Changing an antibody against a Brachybacterium oxidoreductase

The target was an SDR family oxidoreductase from Brachybacterium.

Target sequence: MRSGGVLVNVSSGAATTGAPGEYVHYAAAKAGVDALTKGLAIEVAPRGIRVIGVAPGTVDTQVHADAGEPGRPERIARMHPMGRVGRPEEIASVIAFALSADAGYVAGTTIRAAGGV

Starting antibody Fv, numbered sequentially along each chain: VH: EVQLVESGGGLVQPGGSLRLSCVASGLTSGLLVMSWVRQAPGKGLEWVSAIDDIGGSTYYSDSVKGRFTISRDSSMNTLYLQMDSLRVEDTAVYFCARLPQFALGPGILLFYSEHYWGQGTLVTVSS VL: QSVVTQPPSVSAAPGQKVTISCSGGSFINVLSFVSWYQQLPGTAPKLLIYDNNKRPSGIPDRFSGSKSGTSATLDITGLQTGDEADYYCGTSDIFSSSYVFGGGTKLTVL

In silico complex, binder last:
């Protein structure tokens, strides 16, 4: 059971790296989501709302297949510290933790779920 | 005890207007994000509109965009739906609700510990 | 028609189990959090399940929800005649600021 409300801002690792060699306007938008997490958390805490960011890394999803690069996660996995890309269920589990009472003092920060990247 | 009470439904001709109200009592955190959901006779549930008092944004389904305006009373827990240019297909029971989640924008999700439905108010659009 | 699909009807005898599915391509995905609603005839909907598998206070544990991949399910065991109702799934569309309900499932208890 959740106490009050929880606002989850899904971000990405691109926000911290600036995404050099990739789409920099995407990185700028995601950095804005991270900044929103901190500022909004402060503003809405008196209303009993926690604000938590979740920044996933590369995750094996239909999104890569829809983008026409079904082999991209395998190529990226070879460059990951954990030797694999994340599973979508692992990101969903981080969000579920953020919603839980165990995260009751977690607010205004972003949880990186990126396999060490 | 939280209660949501809708009012303002009635019979109106096509092209006409109605204003629905929803008074929320017992909410300790204010309105936050509130929705209107409608159900045409014999049909399923259709989300219509939402308003947030976090960023102050309004949200509309494509079926009502440009014709309906959601608003709130900044001093009280009251939600409004102004319905203009009404059509026969807008005939429905209109519910005020706090749904268990709502996306405020891409990647921005709000989840609640409180979720409520009103009992609905009937809007009939007929010649 | 709703882009979130549910079977139009299901039926079973008292005491039995039914399963109601909910799927919808891009709307029900691994990151979605699905809710289930019961609507008894002539009444407002009532929340049965939120966050995929959580029950609000007062909902008996014979109602359970689960989600796997792009499909969510509501299981009802120990069916009672009072369970005869319409059942809807719902979720928020994370790519647009909206909410989507499934098309609904009429449960008949024979």
């Amino acid at each position: 059971m959740r106490s009050g409300g929880v606002l989850v801002n899904v971000s990405s690792g691109a926000a911290t790296t600036g995404a050099p060699g990739e789409y920099v306007h995407y990185a700028a938008a995601k950095a804005g989501v991270d900044a929103l997490t901190k500022g909004l958390a402060i503003e809405v805490a008196p209303r009993g709302i926690r604000v938590i960011g979740v920044a996933p890394g590369t995750v094996d999803t239909q999104v890569h297949a829809d983008a026409g690069e079904p082999g991209r996660p395998e190529r990226i996995a070879r460059m990951h510290p954990m030797g694999r890309v994340g599973r979508p269920e692992e990101i969903a589990s981080v969000i579920a933790f953020a919603l839980s009472a165990d995260a009751g003092y977690v607010a205004g920060t972003t949880i990186r779920a990126a396999g060490g990247v | 005890e939280v209660q949501l009470v809708e009012s303002g439904g009635g019979l109106v001709q096509p092209g006409g207007s109605l204003r629905l109200s929803c008074v929320a009592s017992g909410l300790t955190s204010g309105l936050l994000v509130m929705s209107w959901v409608r159900q045409a006779p014999g049909k399923g549930l259709e989300w219509v509109s939402a308003i947030d008092d976090i960023g102050g944004s309004t949200y509309y389904s494509d079926s009502v965009k440009g014709r309906f305006t959601i608003s709130r009373d900044s001093s009280m827990n009251t939600l409004y739906l102004q319905m203009d240019s009404l059509r026969v297909e807008d005939t429905a029971v209109y519910f005020c609700a706090r749904l268990p989640q709502f996306a405020l924008g891409p990647g921005i999700l709000l989840f609640y510990s409180e979720h409520y439905w009103g009992q609905g108010t009937l809007v009939t659009v007929s010649s | 028609q709703s882009v979130v699909t549910q079977p139009p009807s299901v039926s079973a005898a008292p005491g039995q189990k039914v399963t109601i599915s909910c799927s919808g391509g891009s709307f029900i995905n691994v990151l979605s959090f699905v809710s289930w609603y019961q609507q008894l005839p002539g009444t407002a909907p009532k929340l049965l399940i939120y966050d995929n598998n959580k029950r609000p206070s007062g909902i008996p544990d014979r109602f359970s929800g689960s989600k796997s991949g792009t499909s969510a399910t509501l299981d009802i065991t120990g069916l009672q005649t009072g369970d005869e109702a319409d059942y809807y799934c719902g979720t928020s569309d994370i790519f647009s600021s909206s909410y989507v309900f499934g098309g609904g499932t009429k449960l008949t208890v024979l």

All structures and effects described here came from computed models and their interface scores, not from experiments.

Trial 1 made the heavy-chain changes L32→R and F111→Y. L32 had rested against target I49, while F111 had a backbone hydrogen bond with target V6 and lay against V8 and L99. The variant was predicted to bind far more weakly than the start, which remained the running best. It could not be placed reliably on the target. Both changes brought polar groups to hydrophobic contacts, so either may have been responsible.

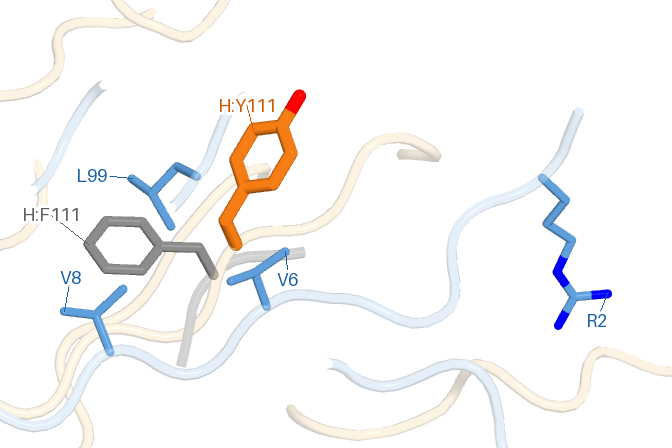
Heavy-chain F111→Y near target V6, V8 and L99, with the old side chain gray, the new one orange and target residues blue. These views use one predicted model apiece and draw its polar contacts as dashes; some don't hold up in repeat predictions, and the text doesn't count them.

Trial 2 tested heavy-chain Y112→H, where the tyrosine had only grazed target G4 and G5. This was predicted to improve binding, and the variant became the running best. Histidine made equally little contact, but elsewhere heavy-chain S29 gained a hydrogen bond to the backbone of target R47, heavy-chain S113 gained one to target S3, and heavy-chain L32 reached target G4. The smaller ring may have let the surrounding loops settle closer.

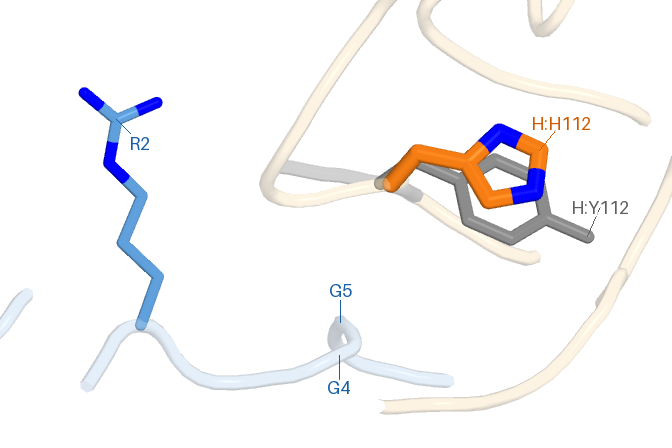
Heavy-chain Y112→H beside target R2, G4 and G5.

Trial 3 combined heavy-chain G30→D, L32→I, G107→V and S113→K. G30 had brushed target R47, L32 had touched target G4 and I49, and G107 had a backbone hydrogen bond with target V10. S113 had hydrogen-bonded to target S3, G4 and G5. The combination was superior by the score, and all four changes were carried forward.

D30 formed a salt bridge with target R47, and V107 kept its backbone bond while adding contact with target V33. I32 had the same partners as the leucine. K113 held on to target G4 but gave up S3 and G5, and heavy-chain S29 lost its bonds to target R47. The new charge pair and hydrophobic contact plausibly outweighed those losses, though no change was tested alone.

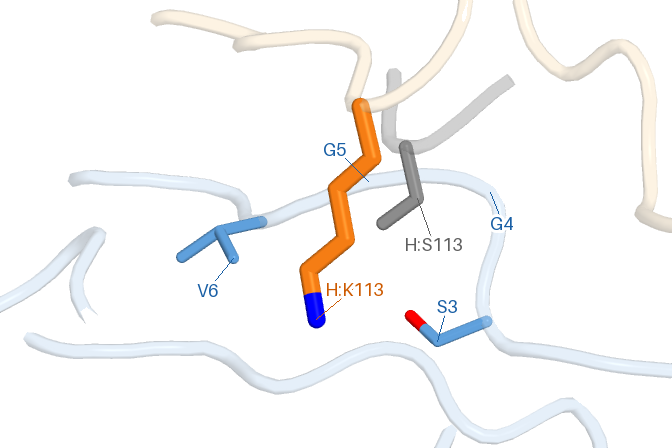
Heavy-chain S113→K alongside target S3, G4, G5 and V6.

In trial 4, heavy-chain S29→I replaced a serine that had skimmed target M1 through G4. Predicted binding was much weaker than for the running best, and serine stayed. Isoleucine only grazed target S3. Heavy-chain R98 and E114 picked up contacts with that residue, while heavy-chain L109 lost its packing against target V10. A bulky hydrophobic group may fit poorly beside this largely polar end of the target.

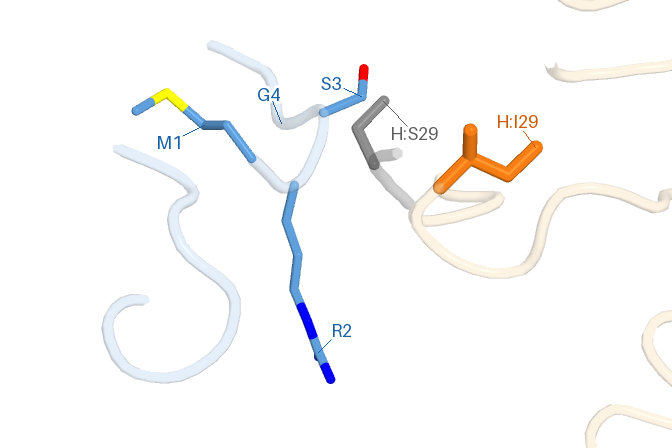
Heavy-chain S29→I near target M1, R2, S3 and G4.

Trial 5 made heavy-chain D30→G, I32→L and F111→L, plus light-chain V30→I. On the target, D30 had paired with R47, I32 had touched G4 and I49, F111 had lain against V8, I95 and L99, and V30 had met P88 and I91. The set was far inferior by the score and was dropped. No dependable model of the complex emerged. Since the first two changes restored starting residues, they alone seemed unlikely to explain this, and loss of the aromatic ring was a plausible contributor.

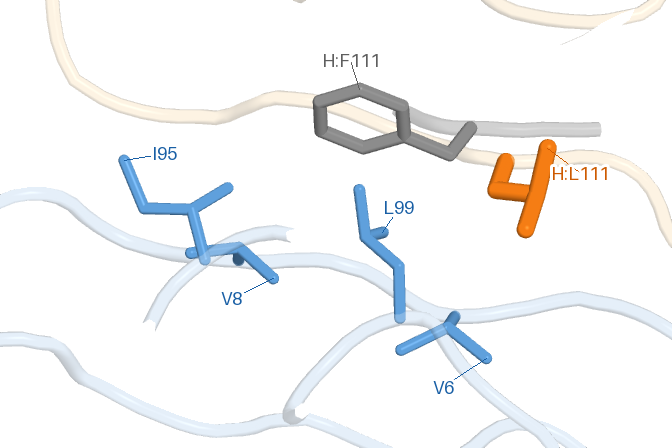
Heavy-chain F111→L with target V6, V8, I95 and L99.

Trial 6 paired heavy-chain K113→P with E114→D. K113 had shared a backbone hydrogen bond with target G4, which E114 had scarcely reached. The pair was predicted to impair binding severely and was not kept. D114 made a salt bridge with target R2, but the antibody shifted, the bond to G4 disappeared, and heavy-chain D30 lost its salt bridge with target R47. Proline lacks an amide hydrogen and restricts the backbone, which probably disturbed the pairing here.

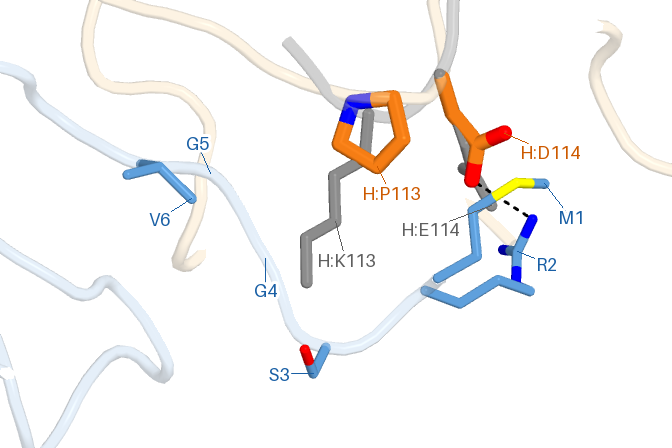
Heavy-chain K113→P and E114→D beside target M1 through V6.

Trial 7 brought together heavy-chain D53→E and R98→S with light-chain F33→L and K54→R. D53 had held target R47 through a salt bridge and a backbone hydrogen bond, and R98 had bonded to the backbone of target G4. F33 had contacted target I95, and K54 had brushed target L99. By the score this variant was greatly inferior, leaving the running best in place. Its position on the target was too uncertain to show which change mattered.

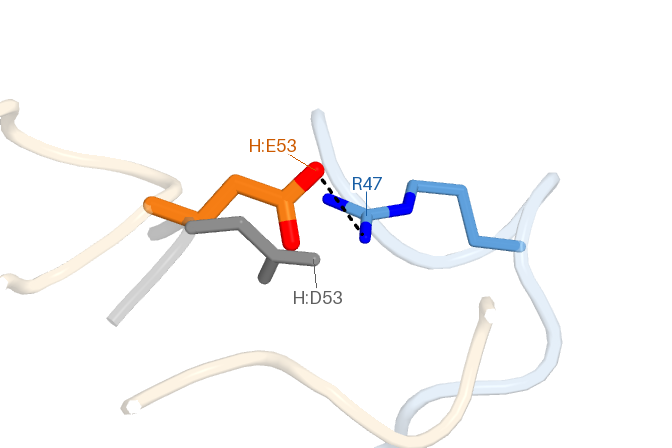
Heavy-chain D53→E next to target R47.

Trial 8 tested heavy-chain L109→I and light-chain V30→I. L109 had bonded to the backbone of target V8 and leaned on V10, while V30 had touched target P88 and I91. Predicted binding was about the same, and neither change was adopted. I109 kept the backbone bond but lost V10, I30 kept only P88, and heavy-chain L110 gained contact with target G5. Both sites apparently tolerated a similar hydrophobic residue, which pointed further toward heavy-chain F111→L as the problem in trial 5.

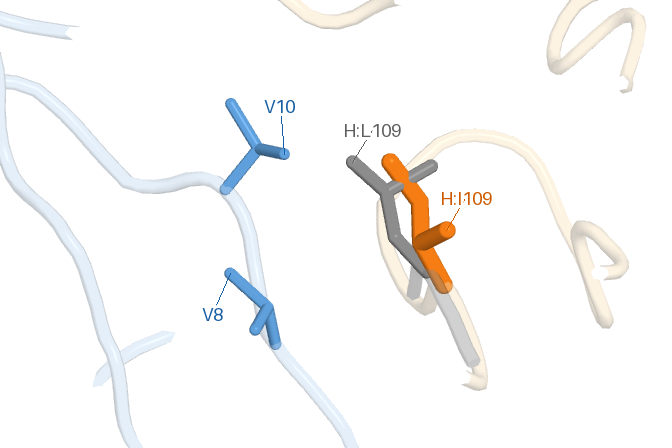
Heavy-chain L109→I with target V8 and V10.

Trial 9 made light-chain V30→L and L31→T. The valine had sat against target P88 and I91, and the leucine against target V10. The variant was roughly level by the score, so the running best stood. L30 retained P88 but not I91, and T31 still reached V10. This part of the light chain seemed to accept modest differences in size and polarity.

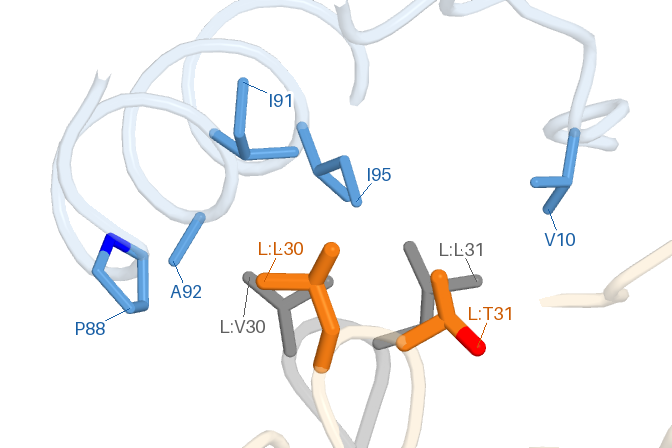
Light-chain V30→L and L31→T near target V10, P88 and I91.

Trial 10 combined heavy-chain L27→F and F111→E with light-chain L31→Y and D51→G. L27 had no lasting contact, F111 had covered target V8, I95 and L99, L31 had touched target V10, and D51 had grazed target L99. The variant was predicted to bind much more weakly and was discarded. E111 kept its backbone bond with target V6 but packed only against L99. Y31 moved to target P88 and I91, while F27 and G51 made no stable contact. Placing a carboxylate on a hydrophobic patch was probably costly, although the other changes may have contributed.

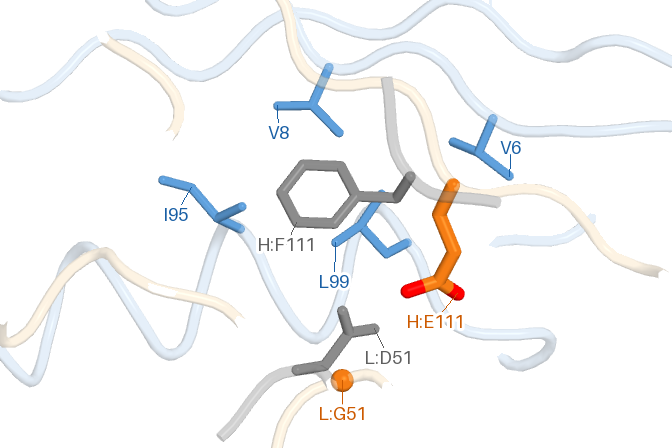
Heavy-chain F111→E and light-chain D51→G with target V6, V8, I95 and L99.

In trial 11, the changes were heavy-chain I108→L and light-chain F33→I. I108 had nestled against target L7 and L36, and F33 against target I95. Together they were predicted to impair binding greatly, and neither was retained. L108 traded target L36 for N9, I33 no longer held I95, and heavy-chain K113 lost its backbone bond with target G4. The branching of the original isoleucine, the reach of the phenylalanine, or both may have been needed to fit against these target helices.

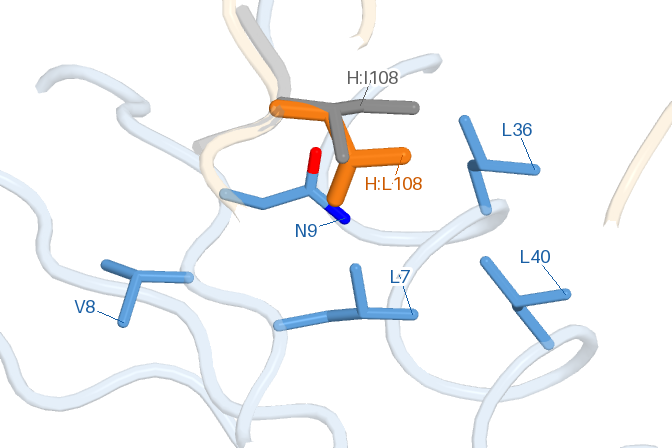
Heavy-chain I108→L among target L7, N9, L36 and L40.

Trial 12 made heavy-chain G55→V and light-chain Y99→F, at positions with no persistent target contact. This variant was predicted to bind more tightly and became the running best. Neither new residue engaged the target, although heavy-chain L109 gained packing against target V8. An indirect effect on loop shape was possible, but the contacts did not clearly explain the result.

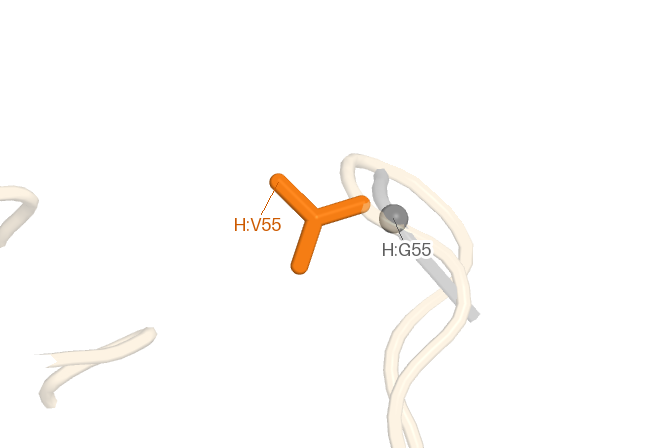
Heavy-chain G55→V, with no target residue close enough to be drawn.

Trial 13 tested light-chain D51→N, where the aspartate had made only glancing contact with target L99. The result was far inferior by the score, and aspartate stayed. Asparagine grazed L99 in the same way, yet heavy-chain I54 lost contact with target L7, heavy-chain R98 its bond to target G4, and heavy-chain L109 its packing against target V8. The charge may have helped to organize the antibody's own loops.

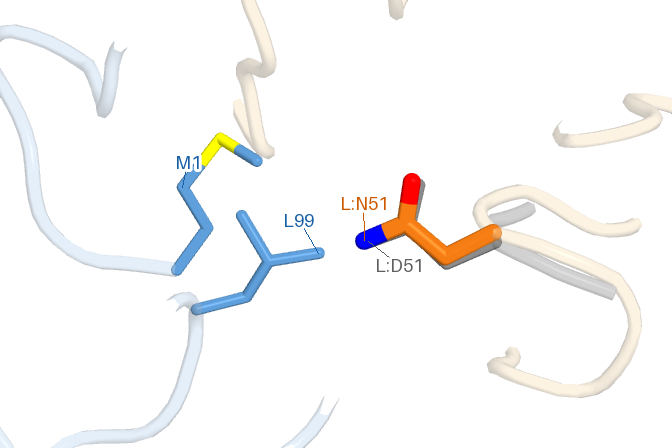
Light-chain D51→N near target M1 and L99.

Trial 14 joined heavy-chain T28→E, D30→G and I54→P with light-chain L31→F. On the target, T28 had hydrogen-bonded to R2, D30 had paired with R47, I54 had touched L7 and L40, and L31 had met V10. Much weaker binding was predicted, and the running best was unchanged. The complex could not be modelled with confidence. Glycine could not supply the salt bridge and proline may have distorted its loop, but the causes could not be separated.

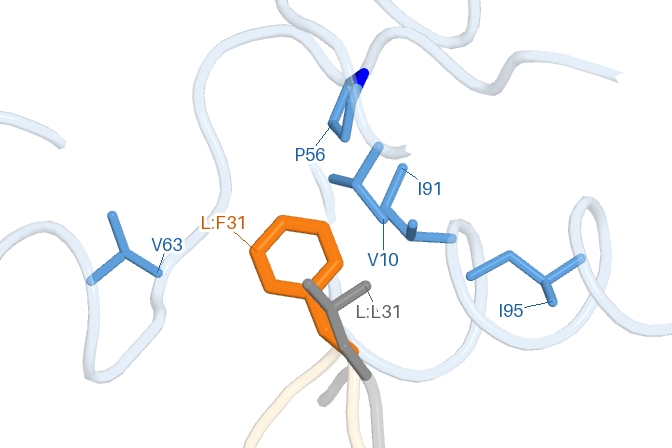
Light-chain L31→F with target V10, I91 and I95.

Trial 15 made heavy-chain F111→M and K113→L. F111 had spanned target V8, I95 and L99, and K113 had bonded to the backbone of target G4. These changes were predicted to impair binding sharply and were set aside. M111 kept its bond with target V6 and its contact with L99 but lost V8 and I95, while L113 merely brushed target G4 and G5. Flexible methionine probably filled the patch less well than a ring, though the lost backbone bond could also have mattered.

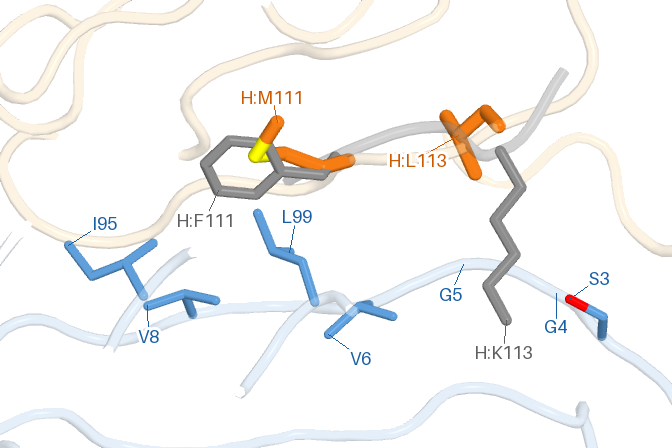
Heavy-chain F111→M and K113→L with target G4, V6, V8, I95 and L99.

The overall best was the design from trial 12, which was predicted to bind far more tightly than the start and had a confidently modelled interface. It carried heavy-chain G30→D, L32→I, G55→V, G107→V, Y112→H and S113→K, and light-chain Y99→F.

Final design: VH: EVQLVESGGGLVQPGGSLRLSCVASGLTSDLIVMSWVRQAPGKGLEWVSAIDDIVGSTYYSDSVKGRFTISRDSSMNTLYLQMDSLRVEDTAVYFCARLPQFALGPVILLFHKEHYWGQGTLVTVSS VL: QSVVTQPPSVSAAPGQKVTISCSGGSFINVLSFVSWYQQLPGTAPKLLIYDNNKRPSGIPDRFSGSKSGTSATLDITGLQTGDEADYYCGTSDIFSSSFVFGGGTKLTVL

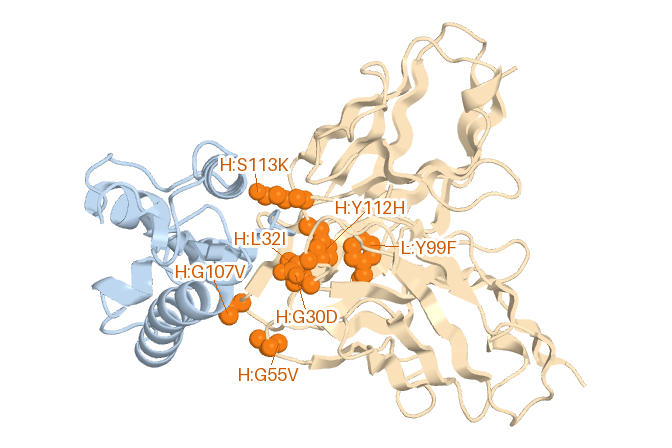
The final complex, with the target pale blue, the antibody pale orange and side chains that differ from the start as orange spheres.

The predictions favored a heavy-chain loop running along the target like an extra strand, with positions 107, 109, 111 and 113 bonded to the backbones of target V10, V8, V6 and G4. Hydrophobic side chains accompanied that pairing: heavy-chain V107 on target V33, heavy-chain I108 on target L7 and L36, heavy-chain F111 on target V8, I95 and L99, and light-chain F33 on target I95. The favored design also met target R47 with acidic heavy-chain D30 and D53, and covered target I49 and L40 with heavy-chain I32 and I54.

Single changes supported histidine over tyrosine at heavy-chain 112, serine over isoleucine at heavy-chain 29, and aspartate over asparagine at light-chain 51. Light-chain 30 and 31 and heavy-chain 109 allowed modest variation. On the evidence of combined changes only, the predictions argued against replacing heavy-chain F111, shrinking light-chain F33, disturbing the acids around target R47, or putting proline into the paired backbone.